# Study Guide: Minibinder Mutations Against PilZ

The target is the pilus assembly protein PilZ from *Desulfuromonas* sp.

Target sequence: MRGSIYKAMTEKRTGQDKRVNIKLTVNFGTRDISNLGFTEDISASGIFLKTARVYPVGTNLKIEITTDDGEIIRILGYVHWSKEVPPNLVWTVNDAGMGIQIIRFVCGQDIYFRLLKE

Starting binder sequence: MSVERRIRRLERRADEAFERYGNPQVAADAYAFLKLVKEALDDPLFRRAFRRAYRSLERAIERGDNEEIMRLARRFQRLYAAAQRRKRRRR

Co-folded model of the target and the binder:
């Protein structure tokens, strides 16, 4: 039992999930979703957010993704890694932003997983 | 003034506001908004909306008014989605 739990956590942490390159607008924050950013890629367990507004590793974030069709996905996640750059460099530095680990879906989980198959 | 020159001018205003206020929030919000704009500029309706909003956005950045920047950004997120839907329908 212990080995199964550890392996599952390690696999999610190592990013073994398939990643899809998709650019969707995102609002996010700790209490209010007042910050704007974009996804760069997404997976079953994680989101790469392109943003100059980063939070410390371990911070819980509320995340709202808006699809091109206007559908809403709401997620609770935490900051797995961050790389802060000056705002004018966010879109030229490949790894700038935050890697988010998904804790749970508040709504729109079926929409999110449909995006992963596209 | 072309839309491209307006974007570059807004980027300069964002850099100036960043230095003036010592707060990255204004610049971060402005650059995120301008990225959204750049991704939808080929849509005529979106472009017209941006032209109409240009002065309000410039003023908000100059004054460090994050609430106004984000109010405009929320409106433009909806316009962006509509522009992307129109782009798909053309194909």
């Amino acid at each position: 039992m212990r080995g199964s739990i550890y392996k599952a956590m390690t696999e999610k942490r190592t990013g073994q999930d398939k990643r899809v390159n998709i650019k969707l607008t995102v609002n996010f924050g700790t209490r209010d979703i007042s910050n704007l950013g974009f996804t760069e890629d997404i997976s079953a367990s994680g989101i790469f957010l392109k943003t100059a507004r980063v939070y410390p590793v371990g911070t819980n974030l509320k995340i709202e993704i808006t699809t091109d069709d206007g559908e809403i996905i709401r997620i609770l996640g935490y900051v797995h890694w961050s790389k802060e750059v000056p705002p004018n460099l966010v879109w030229t530095v490949n790894d700038a932003g935050m890697g988010i680990q998904i804790i749970r879906f508040v709504c729109g989980q079926d929409i999110y997983f449909r995006l992963l198959k596209e | 003034m072309s839309v491209e020159r307006r974007i570059r001018r807004l980027e300069r205003r964002a850099d100036e506001a960043f230095e003036r206020y010592g707060n990255p929030q204004v610049a971060a919000d402005a650059y995120a908004f301008l990225k959204l704009v750049k991704e939808a500029l080929d849509d005529p309706l979106f472009r017209r909306a941006f032209r109409r909003a240009y002065r309000s956005l410039e003023r908000a950045i100059e004054r460090g008014d994050n609430e106004e920047i984000m109010r405009l950004a929320r409106r433009f997120q909806r316009l962006y989605a509509a522009a992307q839907r129109r782009k798909r329908r053309r194909r």

Every structure and every binding outcome described here is computed by a prediction model; none is measured in a laboratory.

## Q77S

Q: The starting design is the first parent. Its Q77 sits on helix 4. What happens when this residue becomes serine?

A: The Q77S mutant ranks worse, so the parent stays. In the parent, Q77 hydrogen-bonds to the target's T25 and N27, on a strand, and rests against T25 and L36. The model finds no reliable placement for the mutant, so no replacement contacts can be read. Serine is polar but much shorter, and probably cannot span the same distance.

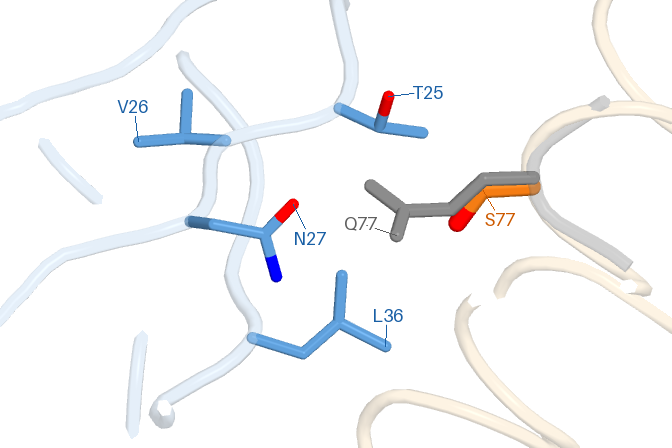
Q77S, with the old side chain in gray, the new one in orange and the target's T25, V26, N27 and L36 in blue; the mutant is laid onto the parent's pose. Here and below, any dashes link polar atoms that lie close in one sampled model; a bond that most other predictions lack is treated as absent in the text.

## Q25W

Q: On helix 2, the parent's Q25 becomes tryptophan. Does the large aromatic help?

A: Q25W is predicted to bind worse, and the parent is kept. Q25 hydrogen-bonds to the target's N35, a polar strand residue. With tryptophan, the model does not settle on a dependable pose. A likely reason is that a bulky, mostly nonpolar ring is a poor substitute for an amide beside polar N35.

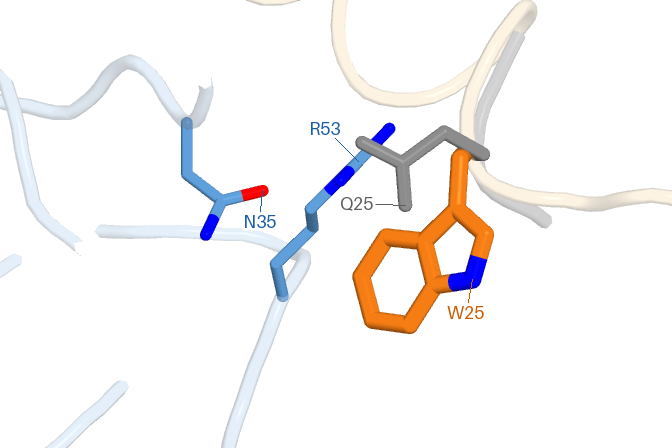
Q25W, shown with the target's N35 and R53.

## Y31T

Q: Y31, also on helix 2, is exchanged for threonine. How does the mutant compare with the same parent?

A: Predicted affinity decreases, and the mutation is dropped. Y31 lies against P87 and N88 on a target helix. The threonine mutant yields no trustworthy pose to compare. Threonine keeps a hydroxyl but has no aromatic ring, so the loss of that broad surface is the probable cost.

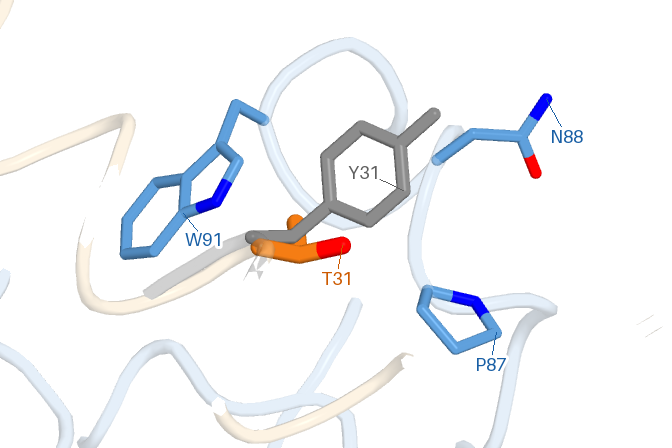
Y31T, laid onto the parent's pose, with the target's P87, N88 and W91.

## Q77Y

Q: Serine is smaller than Q77. What if the residue becomes the larger tyrosine instead?

A: This mutant also scores below the parent, which remains unchanged. The hydrogen bonds from Q77 to the target's T25 and N27, and its contacts with T25 and L36, have no readable counterpart, because the tyrosine pose is uncertain. Tyrosine can hydrogen-bond too, so its bulk may be what the site tolerates poorly.

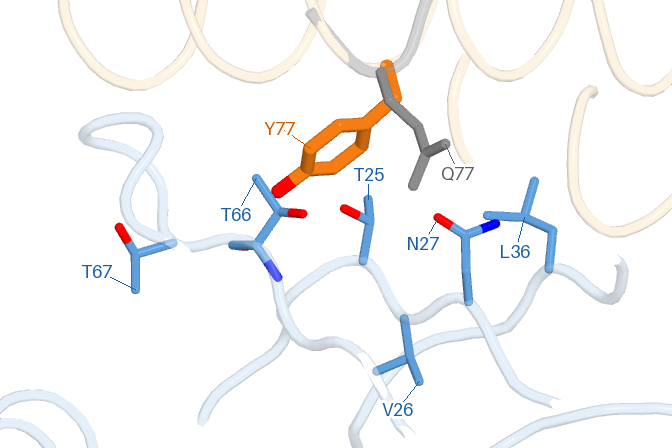
Q77Y, laid onto the parent's pose, with the target's T25, V26, N27, L36, T66 and T67.

## K35D

Q: K35 on helix 2 faces two aromatic residues of the target. What does a switch to aspartate do?

A: K35D underperforms the parent in silico and is not carried forward. K35 lies along the target's F38 and W91, while the model gives no dependable position for D35. Aspartate is much shorter than lysine, so it probably offers too little side chain to cover those two aromatics.

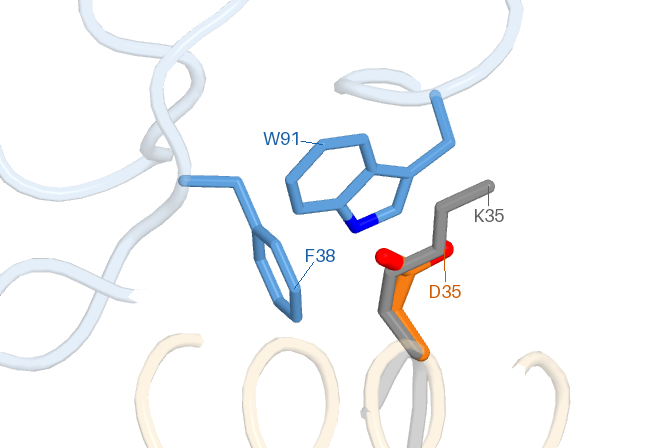
K35D, laid onto the parent's pose, with the target's F38 and W91.

## E39M

Q: E39, one turn further along helix 2, has no lasting contact with the target. What does methionine do there?

A: The mutant ranks better and becomes the new parent. M39 now lies against the target's F38, where E39 touches nothing consistently. The likely gain is a nonpolar side chain meeting a nonpolar aromatic. The hydrogen bond from Q25 to N35 disappears in this model, yet the overall prediction still improves.

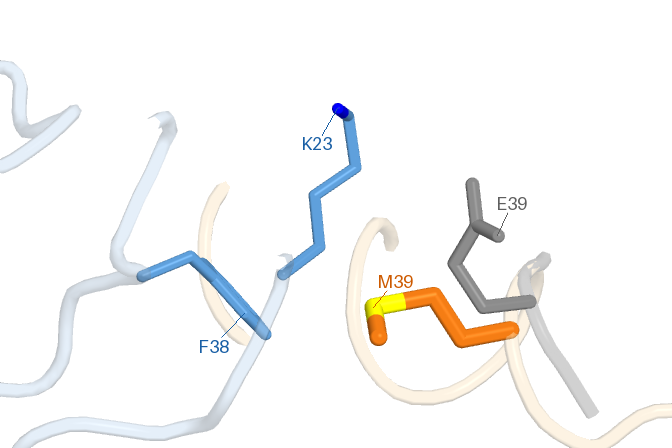
E39M, shown with the target's K23 and F38.

## F33L

Q: The parent now carries E39M. F33 on helix 2 becomes leucine, another nonpolar residue. Is the exchange neutral?

A: No, F33L is predicted to bind worse, and the parent holds. Both F33 and L33 make only marginal contact with the target's L36, and the mutant even regains the hydrogen bond from Q25 to N35. The listed contacts therefore do not explain the drop.

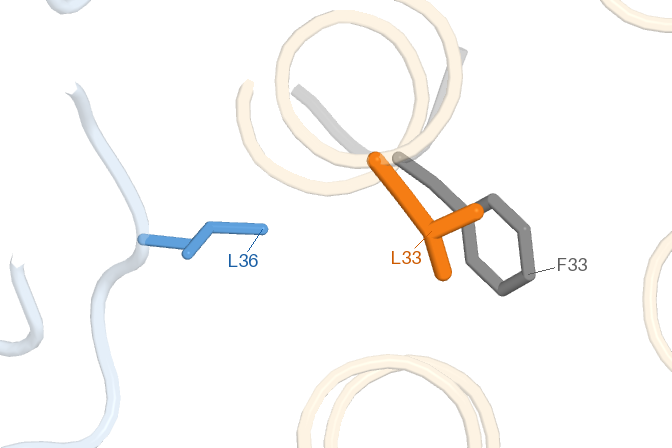
F33L, shown with the target's L36.

## D15E

Q: D15 on helix 1 is lengthened to glutamate, which keeps the negative charge. Does it matter?

A: The prediction says yes: D15E scores below the parent and is set aside. Before and after, the residue has only a glancing contact with the target's N88. Charge and contact are both preserved, so nothing in the interface accounts for the result.

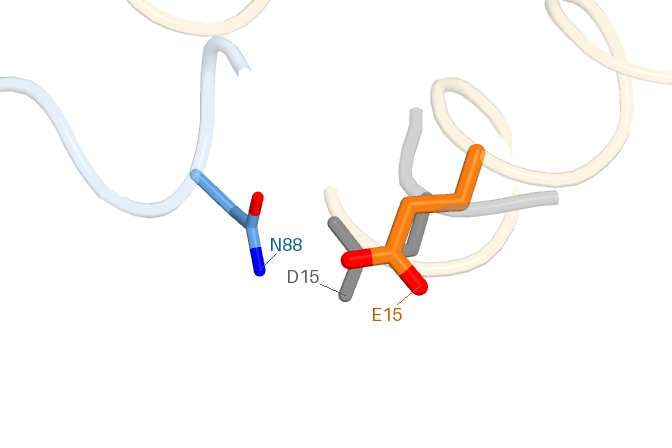
D15E, shown with the target's N88.

## F33W

Q: Leucine makes F33 smaller. What does a larger aromatic, tryptophan, do at the same position?

A: F33W ranks far worse, and the parent stays in place. The original F33 only grazes the target's L36, and the tryptophan mutant has no reliable pose. Since both a smaller and a larger side chain lower the ranking, the position may depend on phenylalanine's particular size, though the contacts alone cannot show why.

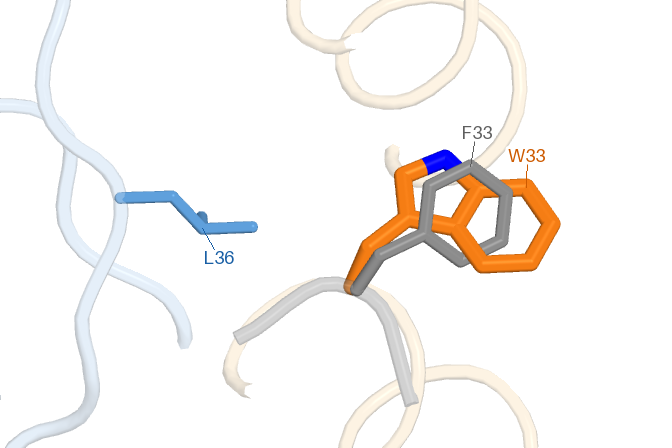
F33W, shown with the target's L36.

## A32L

Q: A32 on helix 2 is small and already meets a nonpolar target residue. Would the bigger leucine fill more space?

A: The mutant falls far below the parent in the ranking, so alanine is retained. A32 sits against the target's L36, whereas L32 comes without a dependable pose. More nonpolar surface does not help here, which suggests there is little room for a larger side chain.

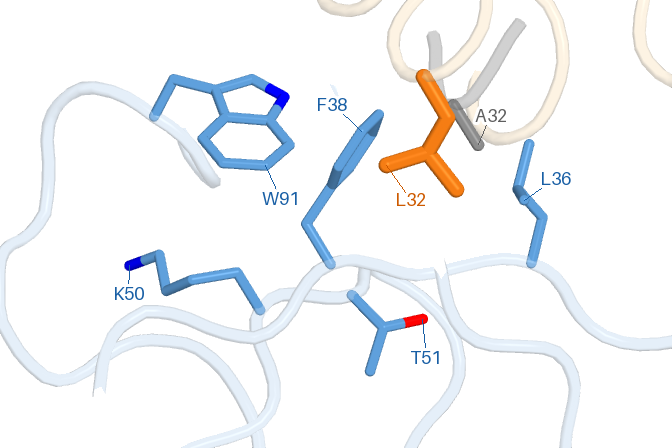
A32L, shown with the target's L36, F38, K50, T51 and W91.

## A28L and Q84N

Q: Two mutations arrive together: A28 on helix 2 becomes leucine, and Q84 on helix 4 becomes asparagine. What is their joint effect?

A: Predicted affinity decreases sharply, and neither mutation is kept. In the parent, A28 lightly touches the target's A52, R53 and P87, and Q84 lies against D68 in a loop. Neither new residue can be placed with confidence. Crowding by leucine or the shorter reach of asparagine could contribute, but this mutant cannot separate them.

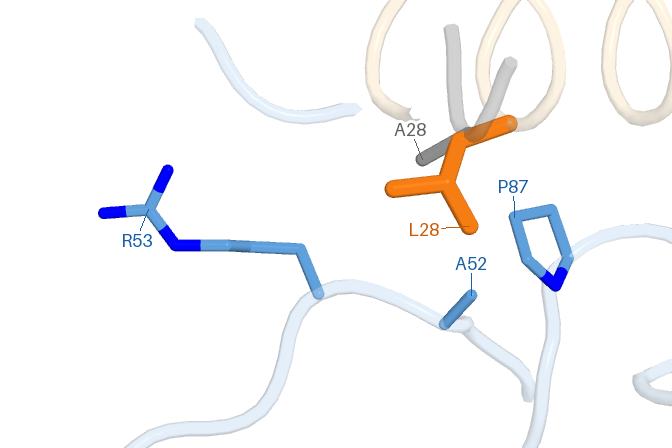
A28L, shown with the target's A52, R53 and P87.

## A81V

Q: A81 on helix 4 is near a target loop. What does a modest increase in size, to valine, achieve?

A: The A81V mutant ranks far better and replaces the parent. A81 makes only a faint contact with the target's D68, while V81 sits firmly against G70. The added nonpolar surface probably fills space that alanine leaves open.

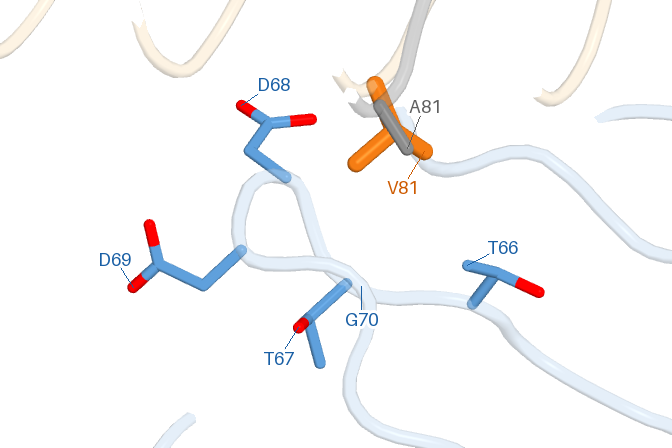
A81V, shown with the target's T66, T67, D68, D69 and G70.

## Q77E

Q: The parent now carries E39M and A81V. Glutamate is close to glutamine in size but negatively charged. Can it replace Q77?

A: Q77E is predicted to bind far worse, so Q77 remains. In this parent, Q77 hydrogen-bonds to the target's N27 and rests on L36. The mutant is modelled in a different pose, where E77 meets G3 and I5 and its side chain hydrogen-bonds to the backbone of I5. The added charge is a plausible cause, since size barely changes.

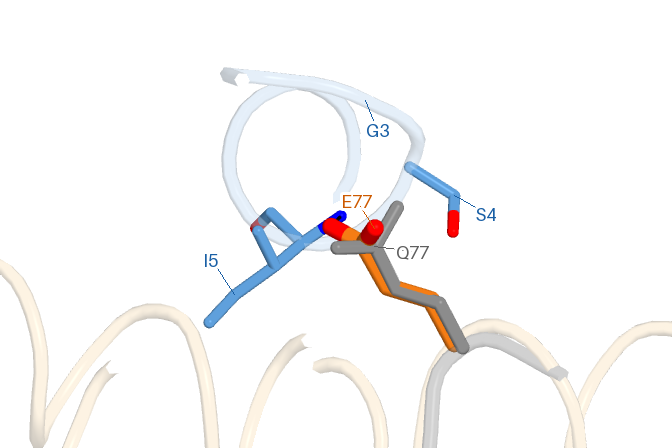
Q77E, with the old binder laid onto the new pose, beside the target's G3, S4 and I5.

## Y31K

Q: Threonine removes the ring of Y31. Does a long, charged lysine serve any better?

A: No, the mutant scores far below the parent and is rejected. K31 still reaches P87 and N88, the same two target residues that Y31 covers, so the contact list looks unchanged. What lysine and threonine both lack is an aromatic ring, which may be what this position needs.

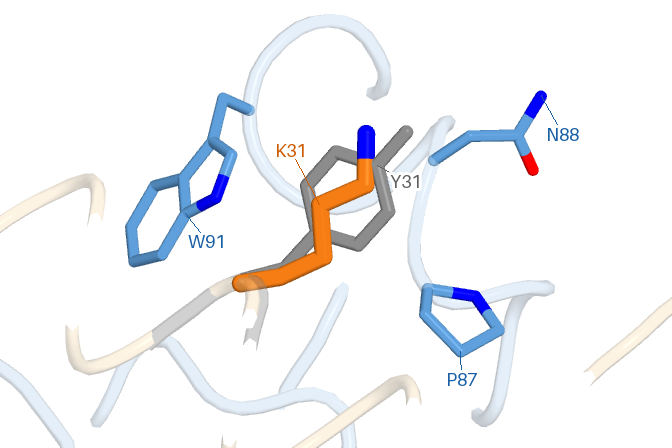
Y31K, shown with the target's P87, N88 and W91.

## D29Y and M70I

Q: D29 on helix 2 becomes tyrosine while M70 on helix 4 becomes isoleucine. How does the pair fare?

A: The double mutant ranks far worse, and the parent carries on. D29 forms a salt bridge with the target's R53; Y29 instead contacts and hydrogen-bonds to N35. M70 only brushes S34 and L36, while I70 rests on S34, and A28 gains contact with A52. These apparent gains do not explain the result, nor can blame be assigned to either mutation.

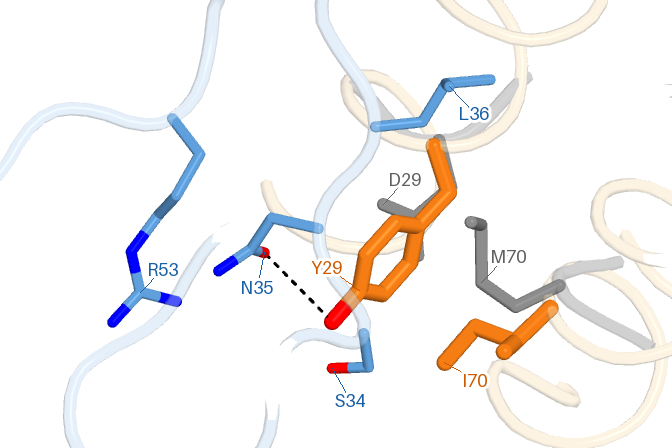
D29Y and M70I, shown with the target's S34, N35, L36 and R53.

## D15G

Q: Glutamate keeps the charge of D15. What follows when glycine removes the side chain altogether?

A: D15G underperforms the parent in silico, and D15 is kept. The slight contact with the target's N88 vanishes, and the salt bridge between the binder's D29 and the target's R53 is lost as well. Glycine also tends to loosen helices, which may contribute.

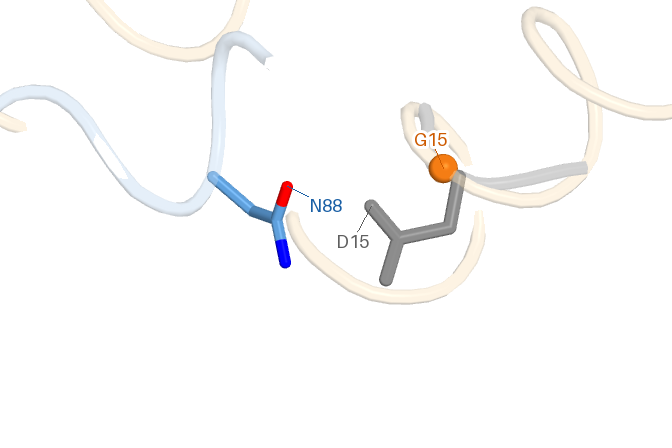
D15G, shown with the target's N88.

## D29N and K35E

Q: Two helix 2 residues change at once: D29 to asparagine and K35 to glutamate. Does the parent survive?

A: It does not: the double mutant is predicted to bind better and becomes the new parent. D29's salt bridge with the target's R53 goes, but N29 contacts N35 and its side chain hydrogen-bonds to N35 and to the backbone of S34 and L36. E35 keeps K35's contacts with F38 and W91 and adds a salt bridge with K23, a plausible benefit of reversing the charge. Q25 gains hydrogen bonds to S34 and N35, and A28 meets A52, while Q77 loses L36 and Y80 loses T25. The credit belongs to the pair, as neither mutation is tested alone.

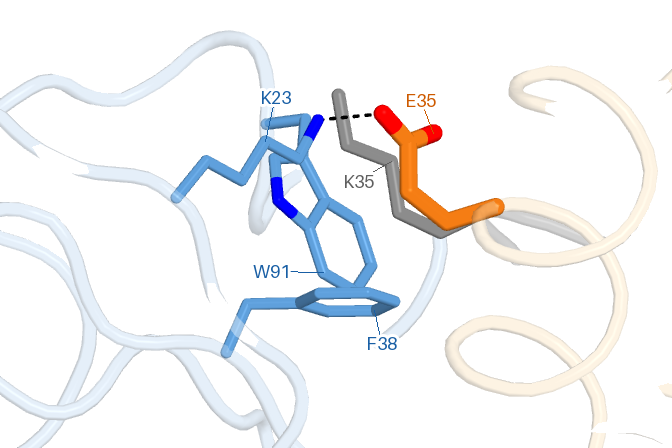
K35E, shown with the target's K23, F38 and W91.

## P24F

Q: The parent now carries E39M, A81V, D29N and K35E. P24 on helix 2 becomes phenylalanine. Is a large aromatic useful here?

A: The mutant ranks about level with the parent, so it is not carried forward. P24 lightly touches the target's A52, R53, E84 and P87, and F24 holds no lasting contact. Those faint touches seem to matter little to the prediction.

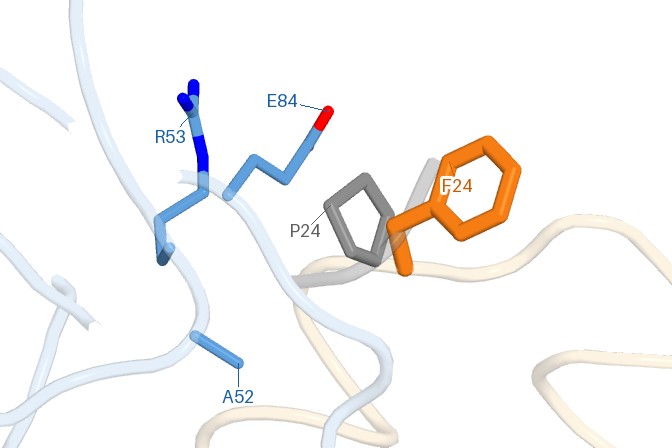
P24F, shown with the target's A52, R53 and E84.

## N66F and R74P

Q: Two polar helix 4 residues are replaced together, N66 by phenylalanine and R74 by proline. What is the outcome?

A: Predicted affinity decreases greatly, and the parent is retained. The side chain of N66 hydrogen-bonds to the backbone of the target's S34, and R74 contacts N27 and forms a salt bridge with E64; both replacements lose all steady contact. F18 also loses P86, and N29 loses N35 and the S34 backbone, although Y80 gains T25 and R85 gains D69. Proline commonly disrupts helices, a likely contributor, but the two effects are not separated.

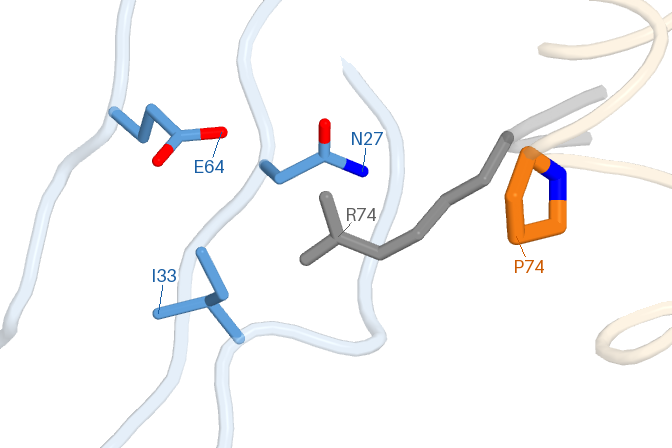
R74P, shown with the target's N27, I33 and E64.

## The overall best design

Q: Which design finishes on top, and how does it differ from the start?

A: The best is the parent carrying E39M, A81V, D29N and K35E. It ranks far better than the starting design.

Final binder sequence: MSVERRIRRLERRADEAFERYGNPQVAANAYAFLELVKMALDDPLFRRAFRRAYRSLERAIERGDNEEIMRLARRFQRLYVAAQRRKRRRR

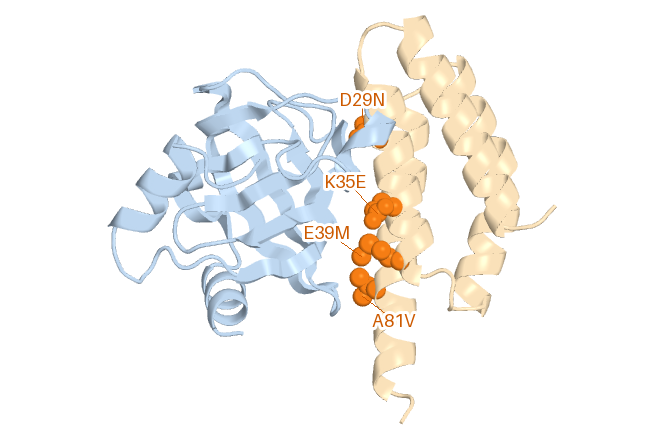
The whole final complex, with the target in pale blue, the binder in pale orange and the side chains that differ from the start as orange spheres.

## What this target wants from a binder

Q: Which positions carry the modelled interface, and what do they need?

A: The predictions favor two binder helices with distinct jobs. On helix 2, position 31 favors an aromatic tyrosine over P87 and N88, since threonine and lysine both rank worse. Position 32 favors small alanine against L36. Position 39 favors nonpolar methionine beside F38. Position 35 appears to suit a side chain long enough to cover F38 and W91, with glutamate also pairing with K23; aspartate ranks worse. Asparagine at 29 looks promising near S34, N35 and L36, but its benefit is known only together with K35E.

On helix 4, position 77 favors an uncharged glutamine near T25 and N27: serine, tyrosine and glutamate all rank worse. Position 81 favors valine against G70. N66 and R74 appear worth keeping for their polar and charged contacts with S34 and E64, though they are tested only as a pair. R88 supplies a further modelled salt bridge, with D69.

Q: What is best avoided?

A: The predictions disfavor tryptophan at 25, leucine at 32 and any tested change at 33 or 15, even where the contacts offer no clear reason. Extra contacts are no guarantee either: D29Y with M70I gains several and still ranks far worse.